The starting design is an 89-residue minibinder directed at the SUKH-4 immunity protein of an Actinomyces toxin-antitoxin system.

Target sequence: MNVYVKCFEIPDRLRASLNPDECEVLEVDGIPFIDEYGAFSPLDGLRVDPSGHYLLFCESGIDSFVGIDLMSHHVIELLDPGRRPCFANSSLGQYVASFRAFTAGLPYTPHDIAPDDDTLGAAAQQFRSMIKDIDPRAAEGNTMWDEVSWDIANGDWQ

Starting design: MKKLRIRRLYELDDGTYVKKARRDDTLVEVHVNPDGVRAYVNGEEYRLGDGLRVEIKRVGEHAKITAIVEEFEISFYIPADRVNDRFSQ

Here is the predicted structure of the unmutated complex.
Amino acid sequence: MNVYVKCFEIPDRLRASLNPDECEVLEVDGIPFIDEYGAFSPLDGLRVDPSGHYLLFCESGIDSFVGIDLMSHHVIELLDPGRRPCFANSSLGQYVASFRAFTAGLPYTPHDIAPDDDTLGAAAQQFRSMIKDIDPRAAEGNTMWDEVSWDIANGDWQ
Amino acid sequence: MKKLRIRRLYELDDGTYVKKARRDDTLVEVHVNPDGVRAYVNGEEYRLGDGLRVEIKRVGEHAKITAIVEEFEISFYIPADRVNDRFSQ
């Protein structure tokens, strides 16, 4: 399993819309991604969604994307067209920390034999506790990381 | 063992839960709402008792839904109060 970072070039016209912390993470520190699960892959470059409200940097899954809400500066997941965005993190820095916490546990329950539901459930609860420590709002129900924790419990990240 | 491509479980504004999964060139979607369960294999719709079978395992305040359609098996957790026992056949 490979975790890597990608730095993004910020177009001049977007700099006024971003906080200094966001610019440093995007350009200097880099955004982490994974190389194996067909999820959380980088976009070729930063992309503003059709509404103009979200600056996207990641394809999280099938037709789903992660980006920055340019008004609230929350990180959100933009699901299928016509849907309201799902909350991911209170800030880009907390998104990066949450992603690193997630990937530090990959593969979830890496035993040679299939783990039972109790083992997967314990891993999911431990992950949720880590997210709560980083960003309590990200550990609430119906967030991106809440759904990731249930995917862990389901064995989707083994 | 070939890992599944993980796609998000999410709730639509009308309370429908959607799980997507991809295996090779086949996209499977499962939609759960109070009225029933539907599955789509590359867009072709299957309904409970008509090519789609569902198993339910309740775990605390959540339930694990397992949908079986064609040769595919897809599972996910949703809140238990969103699950009707009649979904299981």
């Amino acid at each position: 399993m490979n975790v890597y970072v990608k730095c993004f070039e910020i177009p001049d016209r977007l700099r006024a819309s971003l906080n200094p912390d966001e610019c440093e993470v995007l350009e200097v520190d880099g955004i982490p991604f994974i190389d194996e699960y067909g999820a959380f892959s980088p976009l070729d470059g930063l992309r503003v969604d059709p509404s103009g409200h979200y600056l996207l940097f990641c394809e999280s899954g099938i037709d789903s994307f992660v980006g920055i809400d340019l008004m609230s500066h929350h990180v959100i997941e933009l699901l299928d067209p016509g849907r309201r965005p799902c909350f991911a993190n209170s800030s880009l820095g907390q998104y990066v920390a949450s992603f690193r916490a997630f990937t530090a546990g990959l593969p979830y329950t890496p035993h040679d034999i299939a783990p039972d539901d109790d083992t997967l459930g314990a891993a999911a609860q431990q992950f949720r506790s880590m997210i709560k420590d980083i960003d309590p709002r990200a550990a609430e129900g119906n967030t991106m990381w809440d759904e990731v924790s249930w995917d862990i419990a389901n064995g989707d990240w083994q | 063992m070939k890992k599944l491509r993980i796609r998000r479980l999410y709730e639509l504004d009308d309370g429908t839960y959607v799980k997507k999964a991809r295996r090779d060139d086949t996209l499977v979607e499962v939609h759960v709402n109070p009225d029933g369960v539907r599955a789509y294999v590359n867009g072709e719709e299957y309904r409970l008792g008509d090519g789609l079978r569902v198993e339910i395992k309740r775990v605390g305040e959540h339930a694990k839904i397992t949908a079986i359609v064609e040769e595919f098996e897809i599972s996910f957790y949703i809140p238990a109060d969103r699950v009707n026992d009649r979904f299981s056949q």

All structures and binding outcomes described here are computed, with none measured in the laboratory.

The binder meets a largely acidic surface with two groups of residues. In the first, its loop residues Ile6, Arg7 and Arg8, together with Tyr10, Lys19 and Lys20, reach target Ile62, Leu79 and the surrounding carboxylates. In the second, binder His62, Ser75 and Tyr77 rest against the target helix bearing Trp150 and Asn154, while binder Lys57 and Lys64 pair with target Asp117. Each variant is made from the best design so far, called the reference, and compared with it.

## Variant 1: H62Y

Binder His62, a strand residue lying against target Trp150, becomes tyrosine. Predicted binding is weaker, and the starting design remains the reference. The variant cannot be placed reliably on the target, so crowding by the larger ring is only a guess.

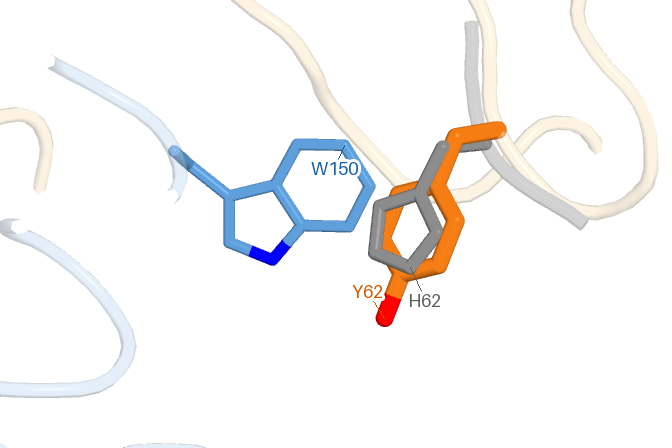
H62Y beside target Trp150, with the old side chain in gray, the new one in orange and the target in blue. In every panel, a dashed line is a polar contact in that particular model; only those that persist from model to model count as bonds in the text.

## Variant 2: K20I and Y77N

Two binder strand residues change together. Lys20 touches target Ile62 and forms a salt bridge with Asp80, while Tyr77 covers target Trp150, Ala153 and Asn154. The pair scores below the reference and is dropped. Ile20 only grazes Ile62, and Asn77 keeps Trp150 and hydrogen-bonds to Asn154 but leaves Ala153. Binder Ser75 also loses its backbone bond to Asn154. The lost charge, the reduced packing or both could be responsible.

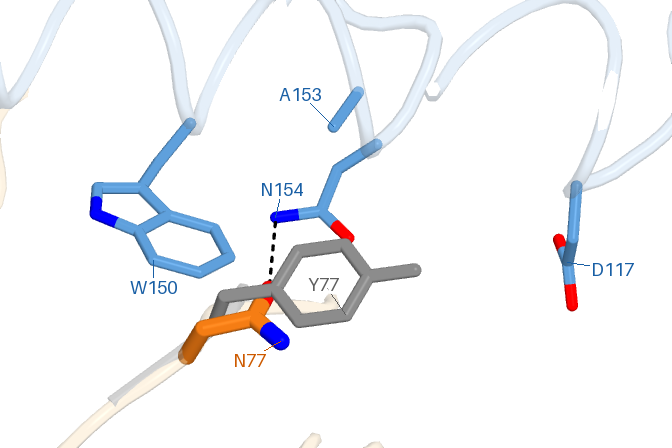
Y77N with target Asp117, Trp150, Ala153 and Asn154.

## Variant 3: L9T

Leu9, on the binder's first strand, makes only glancing contact with target Glu147. With threonine in its place, predicted affinity is much higher, and this becomes the reference. Thr9 hydrogen-bonds to target Asp151, and binder Asp13 gains a salt bridge with target Arg84. A small hydroxyl-bearing side chain probably suits these carboxylates better than leucine, which offers them no hydrogen bond.

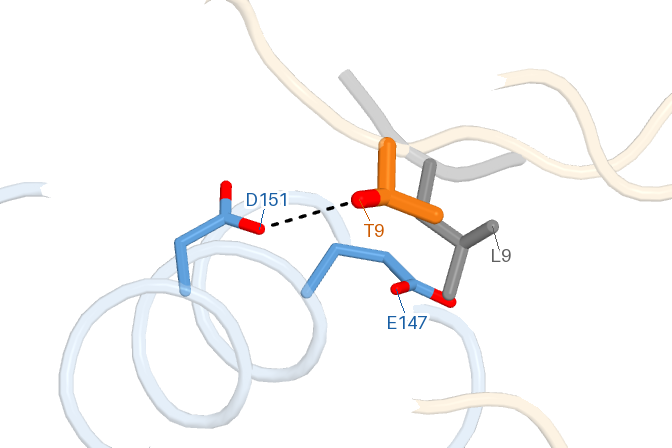
L9T with target Glu147 and Asp151.

## Variant 4: K20Q

Glutamine replaces binder Lys20, which now pairs with target Asp63 as well as Asp80 and lies along Ile62. The variant scores far below the reference, so lysine stays. Gln20 preserves the Ile62 contact, but the salt bridges disappear, as does the hydrogen bond from binder Tyr10 to Asp80. A long polar side chain is apparently insufficient here without a positive charge.

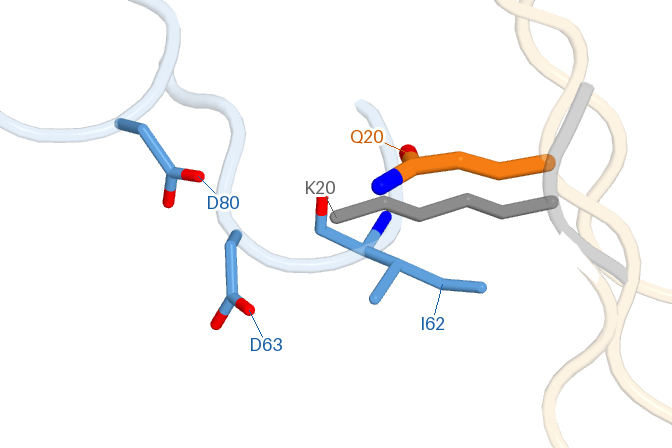
K20Q with target Ile62, Asp63 and Asp80.

## Variant 5: T9L and Y77R

Binder Thr9, hydrogen-bonded to target Asp151, reverts to leucine, and binder Tyr77, resting on target Trp150, Ala153 and Asn154, becomes arginine. Predicted binding is much weaker, and neither substitution is kept. No dependable arrangement of the complex emerges. Undoing L9T plausibly contributes, but this pair cannot reveal the arginine's share.

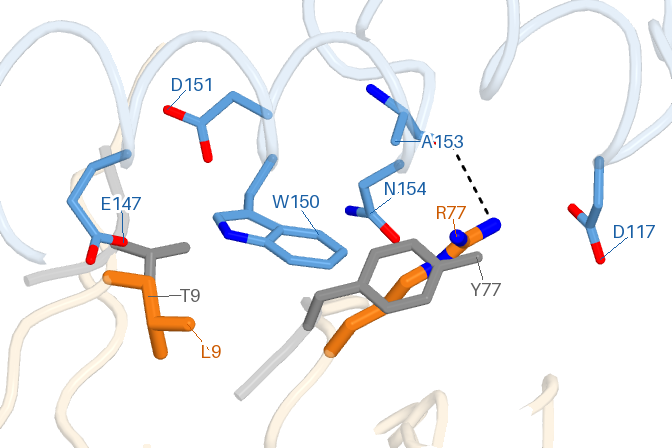
T9L and Y77R with target Asp117, Glu147, Trp150, Asp151, Ala153 and Asn154.

## Variant 6: R86D

This substitution reverses the charge of Arg86, a binder loop residue with no lasting target contact. Predicted affinity is essentially unchanged, and the reference stands. Asp86 also stays clear of the target, suggesting that charge matters little at this position.

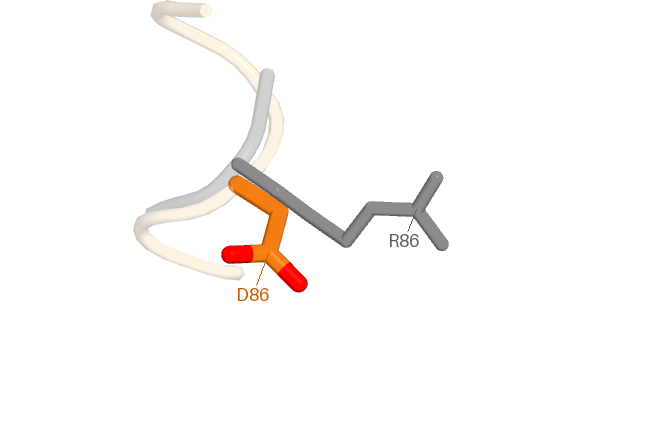
R86D, with no target residue near enough to be drawn.

## Variant 7: R8P

Binder Arg8 reaches from its loop to form a salt bridge with target Glu77 and a hydrogen bond to the backbone of Met144. Proline here scores above the reference and is carried forward. Pro8 nestles against target Ile62 and Leu79. Its neighbor Arg7 gains contacts with target Ala39, Phe40 and the Ser60 backbone, although binder Leu12 leaves target Arg83. Proline may repay the lost salt bridge by covering a nonpolar patch and restricting the loop to a shape that positions Arg7 well.

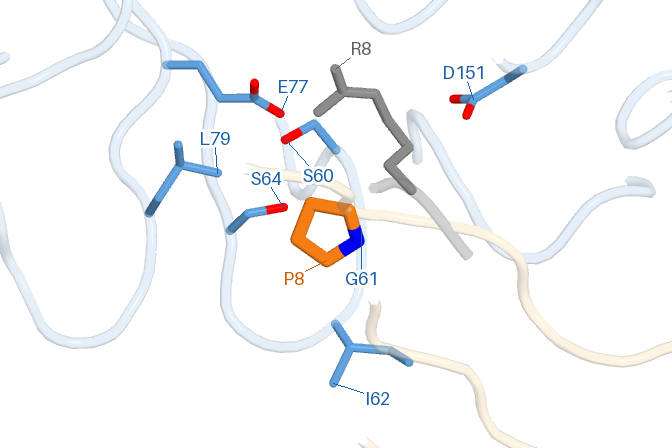
R8P with target Ser60, Ile62, Glu77 and Leu79 among the surrounding residues.

## Variant 8: R5G and I6N

In the same binder loop, Arg5 touches target Gly38, hydrogen-bonds to its backbone and pairs with Glu59, while Ile6 lies against target Asp156 and Trp157. With glycine and asparagine in these places, predicted binding is stronger, and both enter the reference. Gly5 merely brushes target Gly38 and Ile62, Asn6 retains only Asp156, and binder Arg22 eases away from Ile62. These sparser contacts do not explain the gain, and neither substitution can be credited alone.

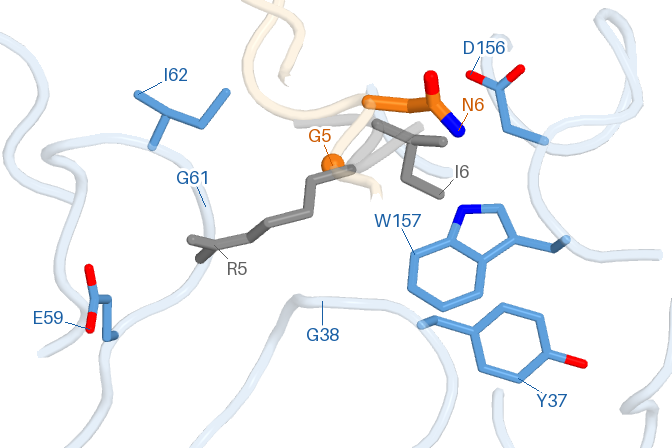
R5G and I6N with nearby target residues, including Gly38, Glu59, Ile62, Asp156 and Trp157.

## Variant 9: S75I

Isoleucine replaces binder Ser75, a strand residue that hydrogen-bonds to target Asn154 through both backbone and side chain. Predicted affinity is far lower, and serine is retained. Ile75 keeps the backbone bond and leans on Asn154, but has no hydroxyl. Nonpolar bulk seems a poor exchange for a hydrogen bond to this amide.

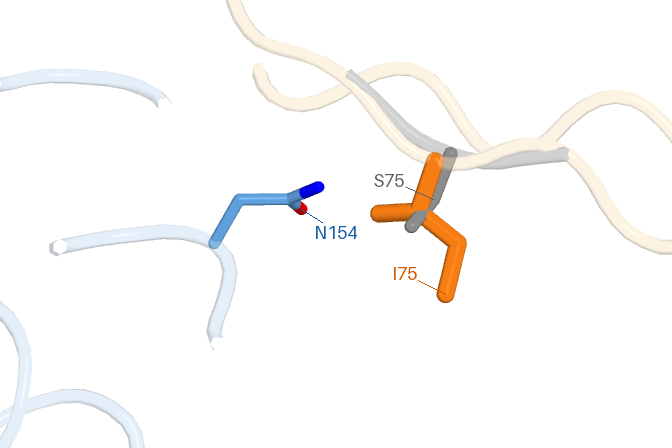
S75I with target Asn154.

## Variant 10: P8F

Binder Pro8, seated on target Ile62 and Leu79, becomes phenylalanine. The result scores far below the reference and is set aside. The binder shifts, with Phe8 now meeting target Ala39, Phe40, Ser60, Gly61 and Trp157, while binder Arg7 loses its hold on Ala39, Phe40 and Ser60. The ring appears to take over the arginine's site, so its many contacts come at a neighbor's expense.

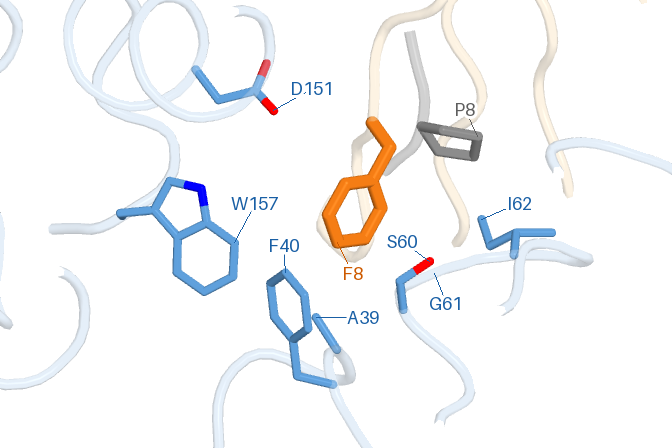
P8F with nearby target residues, including Ala39, Phe40, Ser60, Gly61 and Trp157.

## Variant 11: Y77R

Arginine again replaces binder Tyr77 over target Trp150, Ala153 and Asn154, this time as the only substitution. Predicted binding is weaker, so tyrosine stays. Arg77 forms a salt bridge with target Asp117, bonds to the Ala153 backbone and still touches Asn154, but leaves Trp150. Binder Tyr17 and Pro79 pick up contact with that tryptophan, while binder Asn6 loses target Asp156. An aromatic ring against Trp150 is probably worth more than the added charge pair.

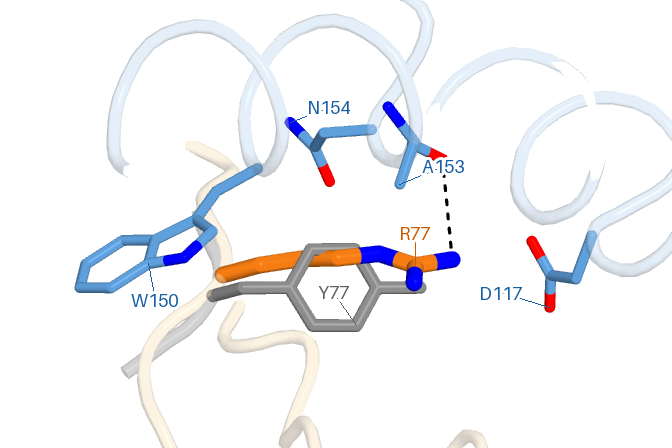
Y77R with target Asp117, Trp150, Ala153 and Asn154.

## Variant 12: Y17M

Tyr17, on the binder's second strand, hydrogen-bonds to target Asn142. A methionine there scores about level with the reference and is not adopted. Met17 has no persistent target contact, which suggests that the original bond adds little, perhaps because water can replace it.

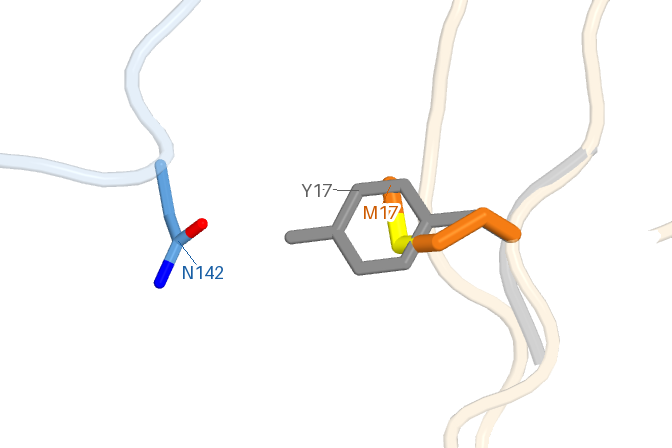
Y17M with target Asn142.

## Variant 13: K3D and N6P

Binder Lys3, which skims target Gly38, becomes aspartate, and Asn6, in the same loop against target Asp156, becomes proline. Predicted affinity is lower, and both are discarded. Asp3 finds no stable partner, while Pro6 touches target Tyr37, Ala39, Asp156 and Trp157. However, binder Arg7 loses its bond to target Ser60, and binder Lys19 its salt bridge with Asp156. Proline may distort the loop, or the added negative charge may be unwelcome near an acidic surface.

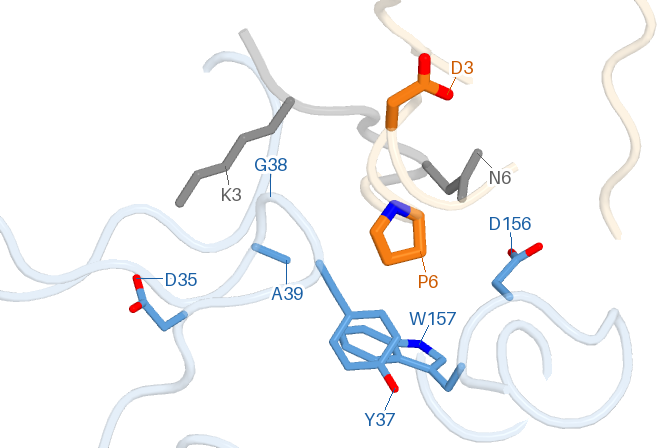
K3D and N6P with target Asp35, Tyr37, Gly38, Ala39, Asp156 and Trp157.

## Variant 14: R22P

Proline replaces binder Arg22, a second-strand residue just within reach of target Ile62. This variant scores below the reference and is not kept. Pro22 sits more closely on Ile62, and binder Lys3 gains contacts with target Glu36, Tyr37 and Gln158. These additions do not account for the decline. Proline lacks a backbone amide hydrogen and may disturb the strand.

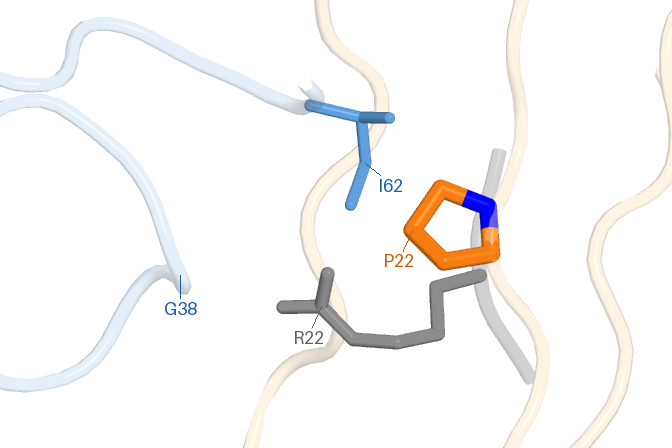
R22P with target Gly38 and Ile62.

## Variant 15: A21Y

On the same binder strand, Ala21 lightly touches target Ile62 and is changed to tyrosine. Predicted binding is about as strong as before, and the reference holds. Tyr21 still only grazes Ile62, so its extra bulk seems to go unused. Binder Arg22 settles onto Ile62, and binder Asn6 trades packing for a hydrogen bond with target Asp156, without evident benefit.

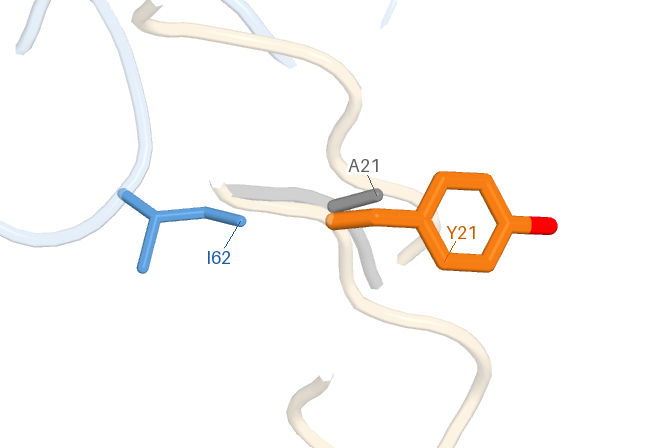
A21Y with target Ile62.

## Variant 16: R7P and H62F

Binder Arg7 becomes proline, and binder His62, beside target Trp150, becomes phenylalanine. In the reference, Arg7 lies against target Ala39, Phe40 and Trp157, hydrogen-bonds to the backbones of Ser60 and Ile62, and pairs with Glu77, Glu147 and Asp151. Predicted affinity is much lower, and the pair is rejected. The modelled placement is too uncertain to give new contacts. Proline can supply neither arginine's charge nor its backbone hydrogen, but H62Y alone also left the placement uncertain, so either substitution may contribute.

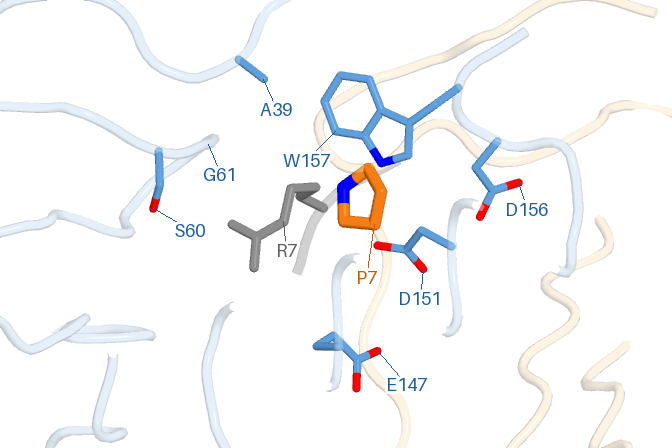
R7P with nearby target residues, including Ala39, Ser60, Glu147, Asp151 and Trp157.

## Variant 17: V28I

Val28, on the binder's third strand, has no sustained contact with the target and becomes isoleucine. The variant scores on a par with the reference, which is retained. Ile28 likewise makes no lasting contact, and the fold presumably tolerates the extra carbon.

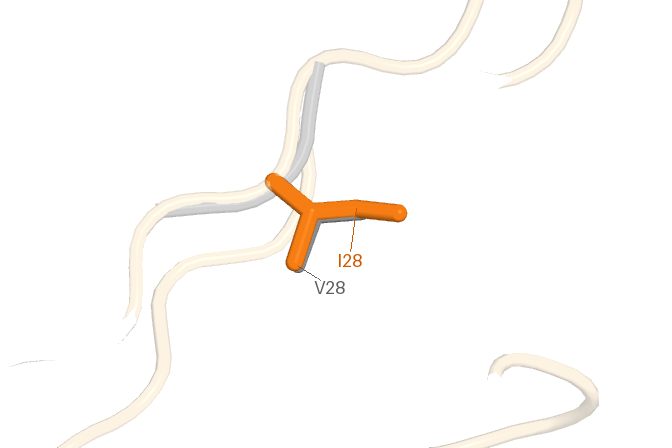
V28I, with no target residue close enough to show.

## The final design

The best design is variant 8, which carries R5G, I6N, R8P and L9T. Its predicted binding is much stronger than that of the starting design, and its interface is modelled with confidence.

Final sequence: MKKLGNRPTYELDDGTYVKKARRDDTLVEVHVNPDGVRAYVNGEEYRLGDGLRVEIKRVGEHAKITAIVEEFEISFYIPADRVNDRFSQ

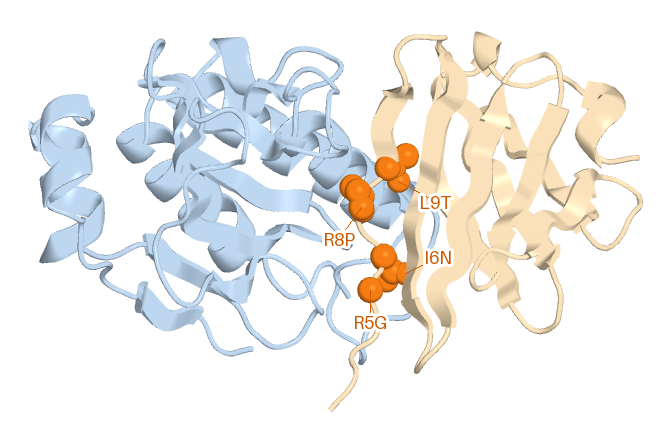
The final complex, with the target in pale blue, the binder in pale orange and side chains that differ from the start as orange spheres.

## What the target favors

The predictions favor a binder whose positions 7 to 9 match a mixed acidic and nonpolar site. Arginine at 7 reaches the target's carboxylates, compact proline at 8 covers target Ile62 and Leu79, and small, polar threonine at 9 hydrogen-bonds to an acid, target Glu147 in the final model. Glycine and asparagine at 5 and 6 are supported only as a pair. Position 20 does best with a positive charge facing target Asp80.

Along the target helix, the predictions favor serine at binder position 75 for hydrogen bonding to Asn154, with tyrosine at 77 and histidine at 62 against Trp150. The substitutions tried at binder positions 17, 21, 28 and 86 make little difference.

Predicted binding is best preserved by avoiding a large ring at 8, leucine at 9, a neutral residue at 20, proline in the strand at 22, nonpolar bulk at 75 and loss of the ring at 77. Extra contacts alone are a poor guide, especially when they displace Arg7.